# Nanobody mutations against FAD assembly factor SdhE

Target, SdhE from Chromatiaceae: MNAIQPDANDCMTLPRLRWQCRRGMLELDELLGRFLDCGYPELSPAEQRAFVALLETADPQLHDWFMARSQPPEPSQRALIAHILAVAQAAPHPR

Starting nanobody, numbered sequentially like the target: EVQLVESGGGLVQAGGSLRLSCVASGISVSSSILAWYRQPPGNERDWVATILARATVYADSVKGRFTVSRDNAKNTLYLQMNSLEPEDTATYYCWDDEKEIWGQGTLVTVSS

Folding the sequences together gives this model.
């Protein structure tokens, strides 16, 4: 018997992903946290898997991608970085 | 089985336009991460564009001239190429990111 989880959940996105989005850098934490709230639920399953894989990137490299100091090598990474930034632009900049 | 089949390539004059198609089977274009690549003669494959459900990203060399779209009813991805230049001459491929599958390619030749 399913002991506890509500049917509305799409697996283990909630506490585990939020923990993985906490990088200890203010800019990354705000971008990734915003995206987890506002963008991630609207991703397809393939895109959600690609986002989870993106979180395996080391913090300095991920920061460089967001700051456009370098380009991600993979097409899904490039598209996701751009999308995460676009979601941030759709809302007030956090301070 | 996943298949991607490109078509629509041909000979076109510089400044012209062409629309390429990539018909998919075994996946849904509406929920897949798909990309266009091209391989100029004698060169390696270059990334052109990637489409997500809610975003499309283009290489700098094609921004403003190329547009990616899809027709979910036909399970087809399109590449609309405008203001074509001889440097756009290449075999164009579509690519599925998750399955790591290429299409066969379609040749575009841009004459001056």
């Amino acid at each position: 018997m399913n002991a506890i989880q509500p049917d509305a959940n799409d697996c283990m996105t909630l506490p585990r992903l939020r923990w993985q989005c906490r990088r200890g850098m203010l800019e990354l934490d705000e971008l990734l946290g915003r995206f987890l709230d506002c963008g991630y639920p609207e991703l397809s399953p393939a895109e959600q898997r690609a986002f989870v894989a993106l979180l395996e990137t080391a913090d300095p490299q991920l920061h460089d991608w967001f700051m456009a100091r370098s380009q991600p090598p993979e097409p899904s990474q490039r598209a996701l970085i751009a999308h995460i930034l676009a979601v941030a632009q759709a809302a007030p900049h956090p301070r | 089985e996943v298949q991607l089949v490109e078509s629509g390539g041909g000979l076109v004059q510089a400044g012209g336009s062409l629309r390429l198609s990539c018909v998919a089977s075994g996946i849904s274009v509406s929920s897949s991460i798909l990309a266009w690549y091209r391989q100029p003669p004698g060169n390696e494959r270059d990334w052109v564009a990637t489409i997500l459900a809610r975003a499309t990203v283009y290489a700098d060399s094609v921004k403003g001239r190329f547009t990616v779209s899809r027709d979910n009813a036909k399970n087809t991805l399109y590449l609309q190429m405008n203001s074509l230049e001889p440097e756009d001459t290449a075999t164009y491929y579509c690519w599925d990111d998750e399955k790591e599958i290429w299409g066969q390619g379609t040749l575009v030749t841009v004459s001056s």

All structures and binding effects here are model predictions, and experiments might show otherwise.

## p.Asp97Gly

Q: The nanobody's Asp97, in CDR3, hydrogen-bonds to target Ser76. What does glycine do here?

A: It is predicted to be highly damaging, leaving no reliable binding pose. Losing the side chain probably removes a polar anchor and loosens the loop.

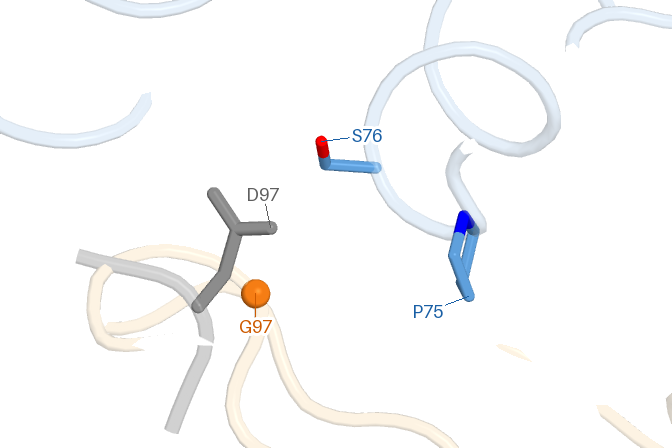
Binder p.Asp97Gly near target Pro75 and Ser76, with the old side chain gray, the new orange and target residues blue. These views use one predicted model apiece and draw its polar contacts as dashes; the text goes by what most predictions agree on, which may be fewer bonds.

## p.Arg54Ser

Q: Arg54 in CDR2 rests against target Glu42 and forms a salt bridge with it. Can serine substitute?

A: The modelled interface deteriorates sharply, and the nanobody's placement becomes uncertain. Serine lacks arginine's reach and charge, which may explain the loss.

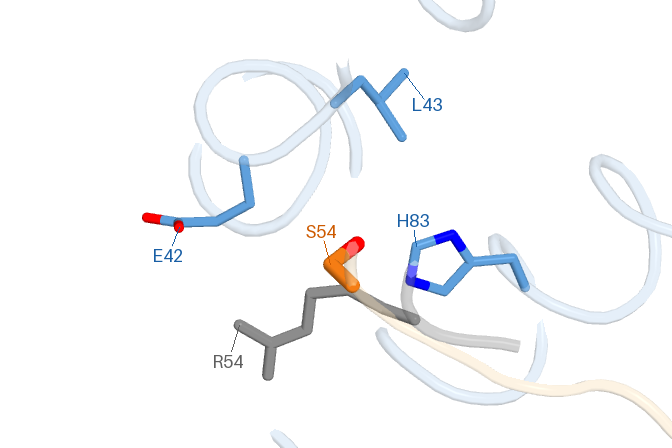
Binder p.Arg54Ser with target Glu42, Leu43 and His83.

## p.Ser31Gly/p.Glu100Lys

Q: Ser31 in CDR1 makes a backbone hydrogen bond to target Ser44, while Glu100 in CDR3 has no lasting contact. How does this candidate fare?

A: The pair is predicted to be beneficial and becomes the parent sequence. Gly31 keeps the backbone bond, and Lys100 grazes target Glu74. A positive charge may suit that acidic neighbor, but neither mutation can be credited alone.

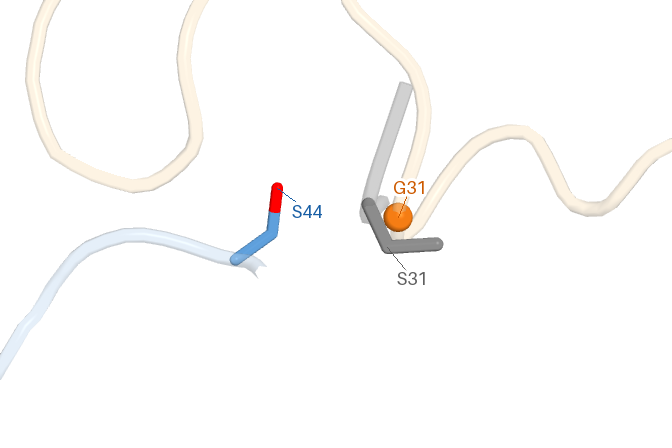
Binder p.Ser31Gly beside target Ser44.

## p.Arg54Ser

Q: In the new parent sequence, Arg54 still pairs with target Glu42. What does serine do in this background?

A: It is expected to reduce affinity. The complex holds together this time, with Ser54 hydrogen-bonding to target His83, but that bond apparently cannot replace what arginine supplies.

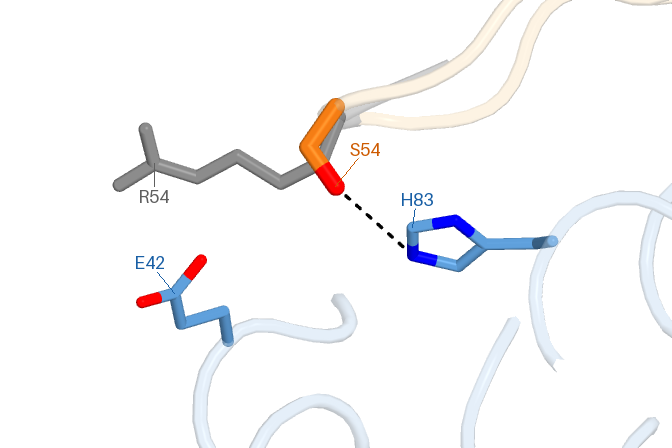
Binder p.Arg54Ser with target Glu42 and His83.

## p.Leu52Arg/p.Glu98Asp

Q: Leu52 in CDR2 nestles against target Glu47, Ala79 and Leu80, and Glu98 in CDR3 forms a salt bridge with target Arg49. What if both change?

A: This candidate is predicted to be severely deleterious, with no dependable docking arrangement. Arginine may fit poorly against the largely nonpolar patch, and the shorter aspartate may struggle to reach Arg49.

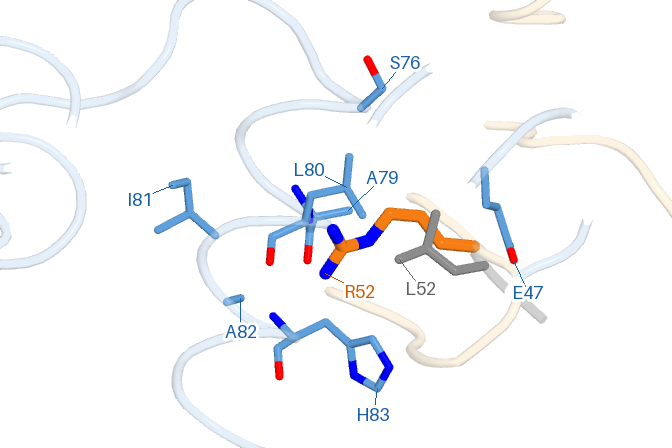
Binder p.Leu52Arg, overlaid on the parent's pose, near target Glu47, Ala79, Leu80 and His83.

## p.Ala53Tyr

Q: Ala53 in CDR2 makes a backbone hydrogen bond to target Glu47. How does an aromatic ring fare here?

A: It is predicted to be harmful. Tyr53 keeps the backbone bond and both leans on and hydrogen-bonds to target Glu42, while binder Arg54 stops packing there. The ring may simply crowd its neighbor.

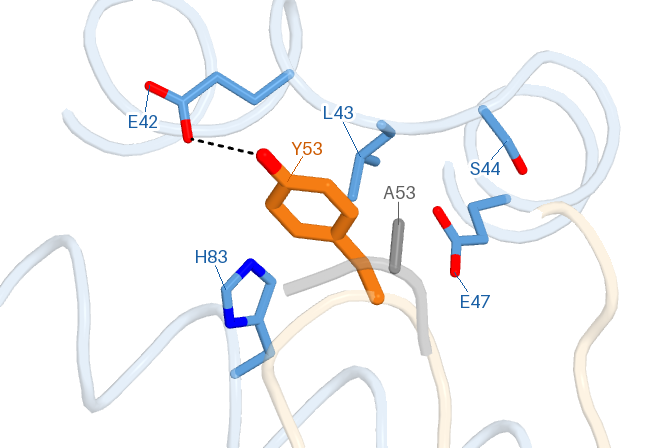
Binder p.Ala53Tyr with target Glu42, Glu47 and His83.

## p.Leu52Glu/p.Asp97Pro

Q: Leu52 contacts target Glu47, Ala79 and Leu80. Asp97 rests on and hydrogen-bonds to target Ser76, close to the like charge of Glu74. What follows from replacing both?

A: The modelled interface deteriorates drastically, and no convincing complex emerges. Glutamate could be repelled by Glu47, while proline gives up aspartate's hydrogen bond and constrains CDR3.

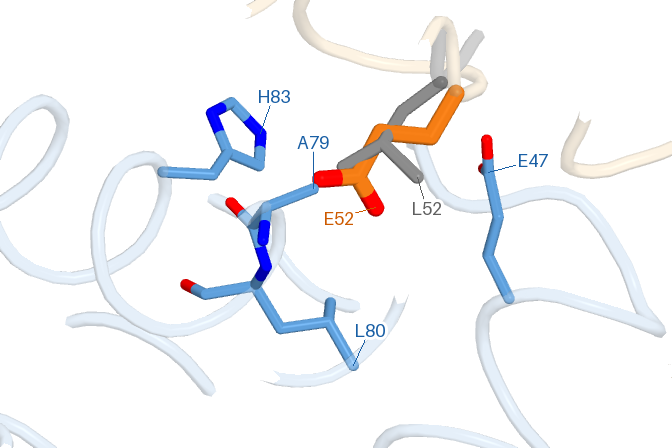
Binder p.Leu52Glu, overlaid on the parent's pose, near target Glu47, Ala79 and Leu80.

## p.Ala53Lys/p.Val57Gly

Q: Ala53 bonds to target Glu47 through the backbone, and Val57, also in CDR2, touches target Ala79 and Ala82. What do lysine and glycine bring?

A: Together they are expected to reduce affinity greatly, and the binding mode is unresolved. Glycine removes a nonpolar contact with the helix, and lysine may be too large despite the acidic residues nearby.

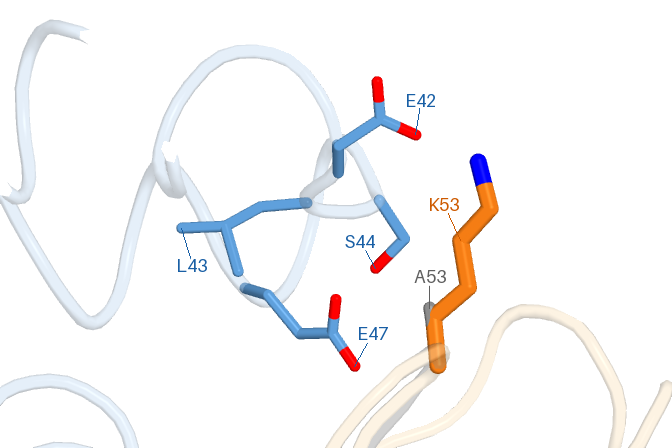
Binder p.Ala53Lys with target Glu42, Ser44 and Glu47.

## p.Ile33Glu/p.Glu98Arg

Q: Ile33 in CDR1 lies against target Glu47 and Ser76, and Glu98 pairs with target Arg49. How do these charge changes play out?

A: They are predicted to be very harmful, yielding no trustworthy pose. Each could create repulsion: binder Glu33 with target Glu47, and binder Arg98 with target Arg49.

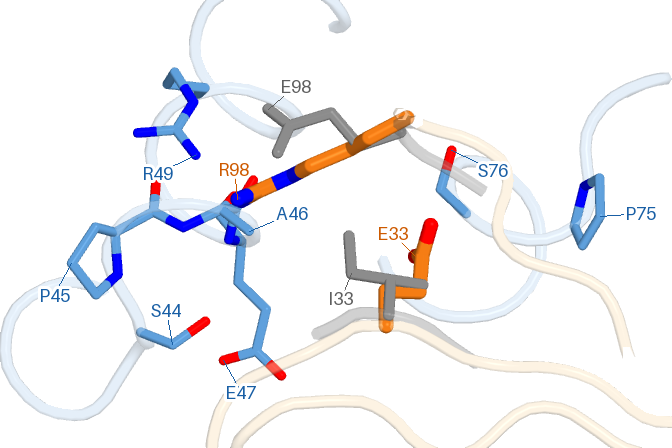
Binder p.Ile33Glu/p.Glu98Arg, overlaid on the parent's pose, near target Glu47, Arg49 and Ser76.

## p.Ile33Phe/p.Ala53Pro

Q: Ile33 and Ala53 both meet target Glu47, and Ile33 also touches Ser76. What happens with phenylalanine and proline?

A: The combination is predicted to be strongly damaging, and the nanobody finds no clear seat. Phenylalanine may be too bulky, and proline lacks the backbone NH that probably bonds to Glu47.

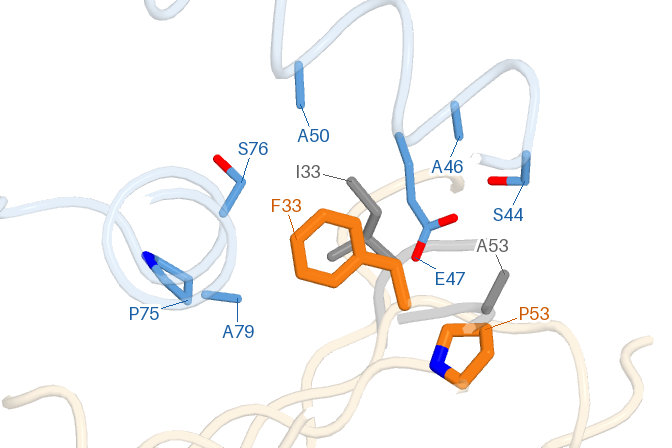
Binder p.Ile33Phe/p.Ala53Pro near target Glu47, Ala50 and Ser76.

## p.Gly31Glu/p.Lys100Val

Q: Gly31 makes a backbone bond to target Ser44, and Lys100 brushes target Glu74. What is the effect of replacing them?

A: The modelled interface deteriorates. Glu31 only skims target Ser44 and Ala46, without the bond, and Val100 makes no persistent contact. Losing either the bond or the positive charge could be responsible.

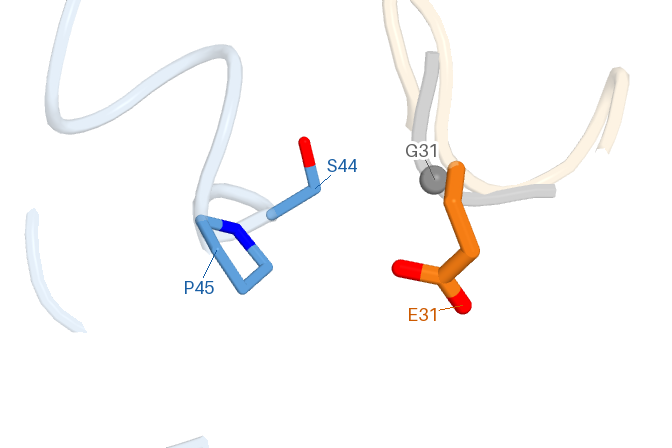
Binder p.Gly31Glu beside target Ser44 and Pro45.

## p.Gly31Thr/p.Arg54Asn

Q: Gly31 bonds to target Ser44, and Arg54 forms its salt bridge with target Glu42. How do two neutral polar residues compare?

A: They are predicted to be deleterious. Thr31 merely brushes target Ser44 and Ala46, and Asn54 hydrogen-bonds to the Glu42 backbone. Binder Trp95 gains contact with target Pro75, and Asp97 bonds to the target Ser76 backbone, but these gains apparently do not cover the losses.

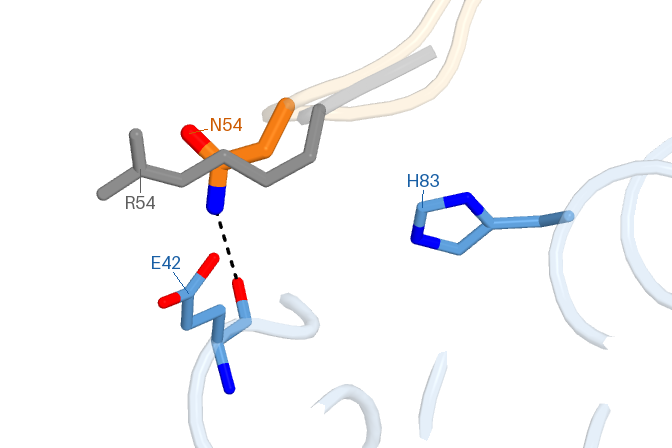
Binder p.Arg54Asn with target Glu42 and His83.

## p.Arg54Ile/p.Asp97Phe

Q: Arg54 engages target Glu42, and Asp97 engages target Ser76. Can hydrophobic residues take their places?

A: A steep fall in affinity is expected, with no credible bound arrangement. Neither side chain can form hydrogen bonds like the original's, so polar contacts are probably lost in both loops.

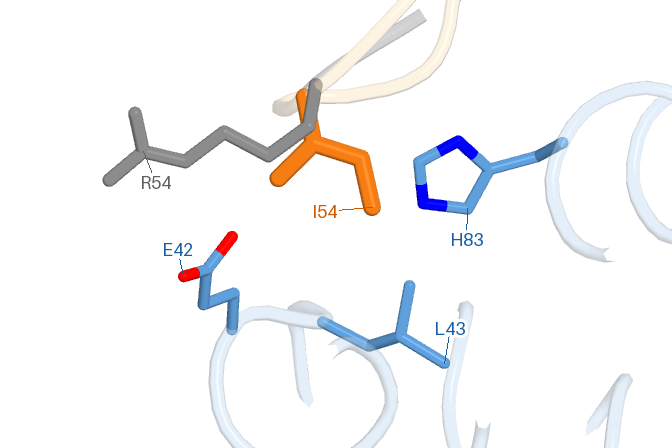
Binder p.Arg54Ile with target Glu42, Leu43 and His83.

## p.Ile33Pro/p.Arg54Thr

Q: Ile33 contacts target Glu47 and Ser76, while Arg54 reaches target Glu42. What do proline and threonine do?

A: This candidate is predicted to be highly deleterious and cannot be placed with confidence. Proline may distort the backbone, and threonine lacks arginine's length and charge.

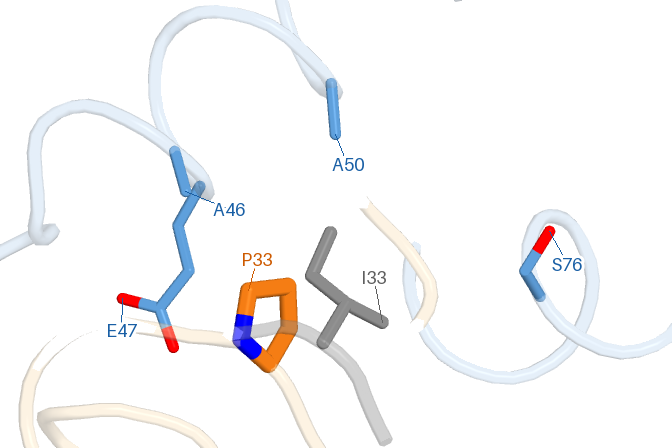
Binder p.Ile33Pro near target Ala46, Glu47, Ala50 and Ser76.

## p.Asp97Gly

Q: Asp97 hydrogen-bonds to target Ser76 but lies near the acidic Glu74. How does glycine fare in the current parent sequence?

A: It is predicted to be damaging, although the complex persists. Gly97 only grazes Ser76, while binder Leu52 and Trp95 gain contacts with target His83 and Pro75, respectively. Aspartate's grip on Ser76 seems to outweigh any repulsion.

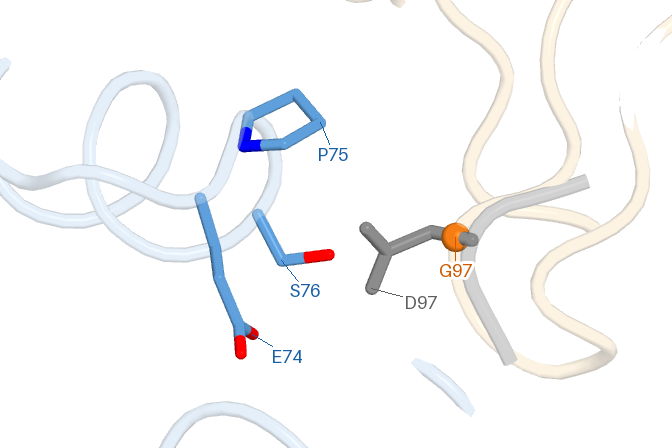
Binder p.Asp97Gly with target Glu74, Pro75 and Ser76.

## p.Ile33Arg

Q: Ile33 sits against target Glu47 and Ser76. What does a positive charge do there?

A: The modelled interface deteriorates severely, leaving no well-defined pose. Arginine could in principle pair with Glu47, but the site seems to need a compact nonpolar shape, consistent with the other Ile33 candidates.

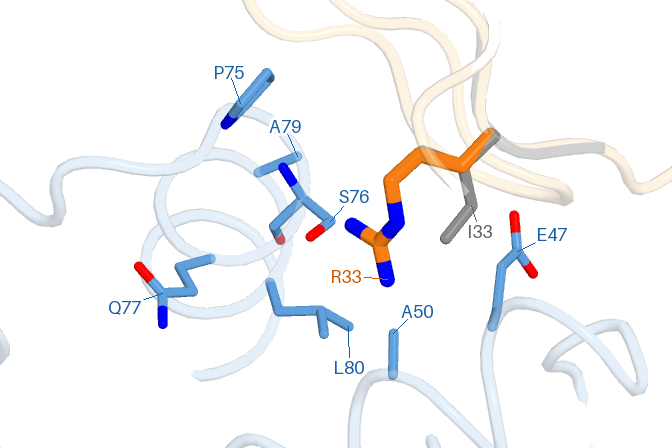
Binder p.Ile33Arg, overlaid on the parent's pose, near target Glu47, Ser76, Ala79 and Leu80.

## p.Thr56Lys

Q: Thr56 in CDR2 has no sustained contact with the target. What does lysine do here?

A: It is expected to enhance affinity greatly and is carried forward. Lys56 makes no lasting contact either, but binder Ala53 now meets target His83, and framework Arg70 forms a salt bridge with target Glu47. Binder Arg54 leaves target Glu42 for His83. The loop may have resettled, though the contacts do not show how lysine causes this.

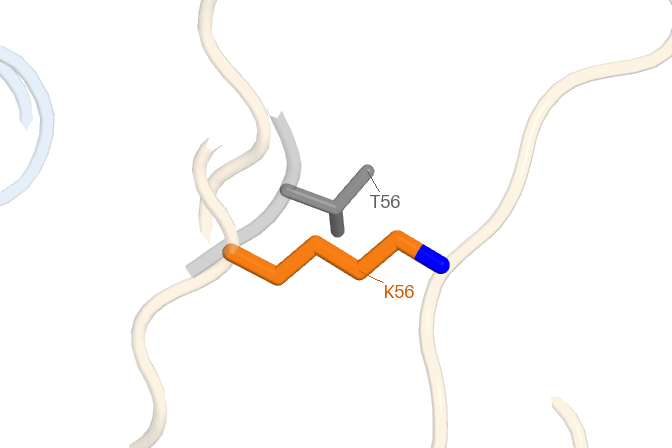
Binder p.Thr56Lys, with no target residue near enough to draw.

## What does SdhE want from a binder?

The best design carries p.Ser31Gly/p.Thr56Lys/p.Glu100Lys. It is predicted to be far better than the start, with moderate confidence in its interface.

Final sequence: EVQLVESGGGLVQAGGSLRLSCVASGISVSGSILAWYRQPPGNERDWVATILARAKVYADSVKGRFTVSRDNAKNTLYLQMNSLEPEDTATYYCWDDEKKIWGQGTLVTVSS

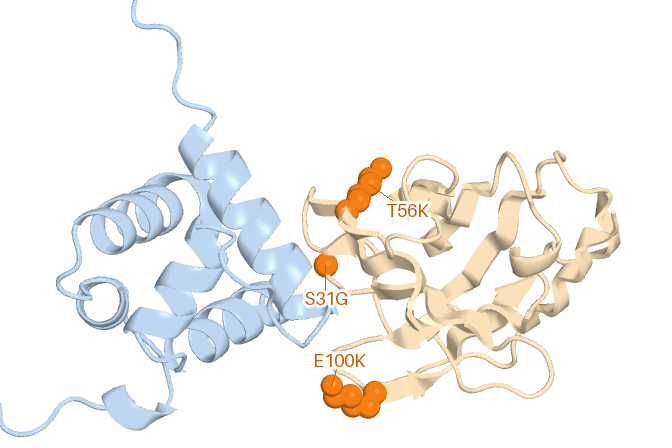
The final complex, with the target pale blue, the binder pale orange and side chains that differ from the start as orange spheres.

The predictions favor compact nonpolar side chains at the center: binder Ile33 against target Glu47, Leu52 against Glu47, Ala79 and Leu80, and Val57 against Arg78 and Ala79. Binder Trp47 and Thr50 cover target Pro75, while Ala53, Arg54 and Ala55 meet target His83.

Around this core, they favor small residues at binder positions 31 and 53, whose backbone bonds reach target Ser44 and Glu47. They also favor binder Asp97 for target Ser76, Glu98 for Arg49, and Arg70 for Glu47. Arginine is preferred at binder position 54, although its partner can change. Lysine at 56 appears to help indirectly, while lysine at 100 is supported only alongside Gly31.

The predictions argue against charge, extra bulk or proline at binder position 33, charge at 52, large residues at 53, and replacing Arg54, Asp97 or Glu98. Many of these warnings rest on paired mutations, so the blame cannot always be assigned to one residue.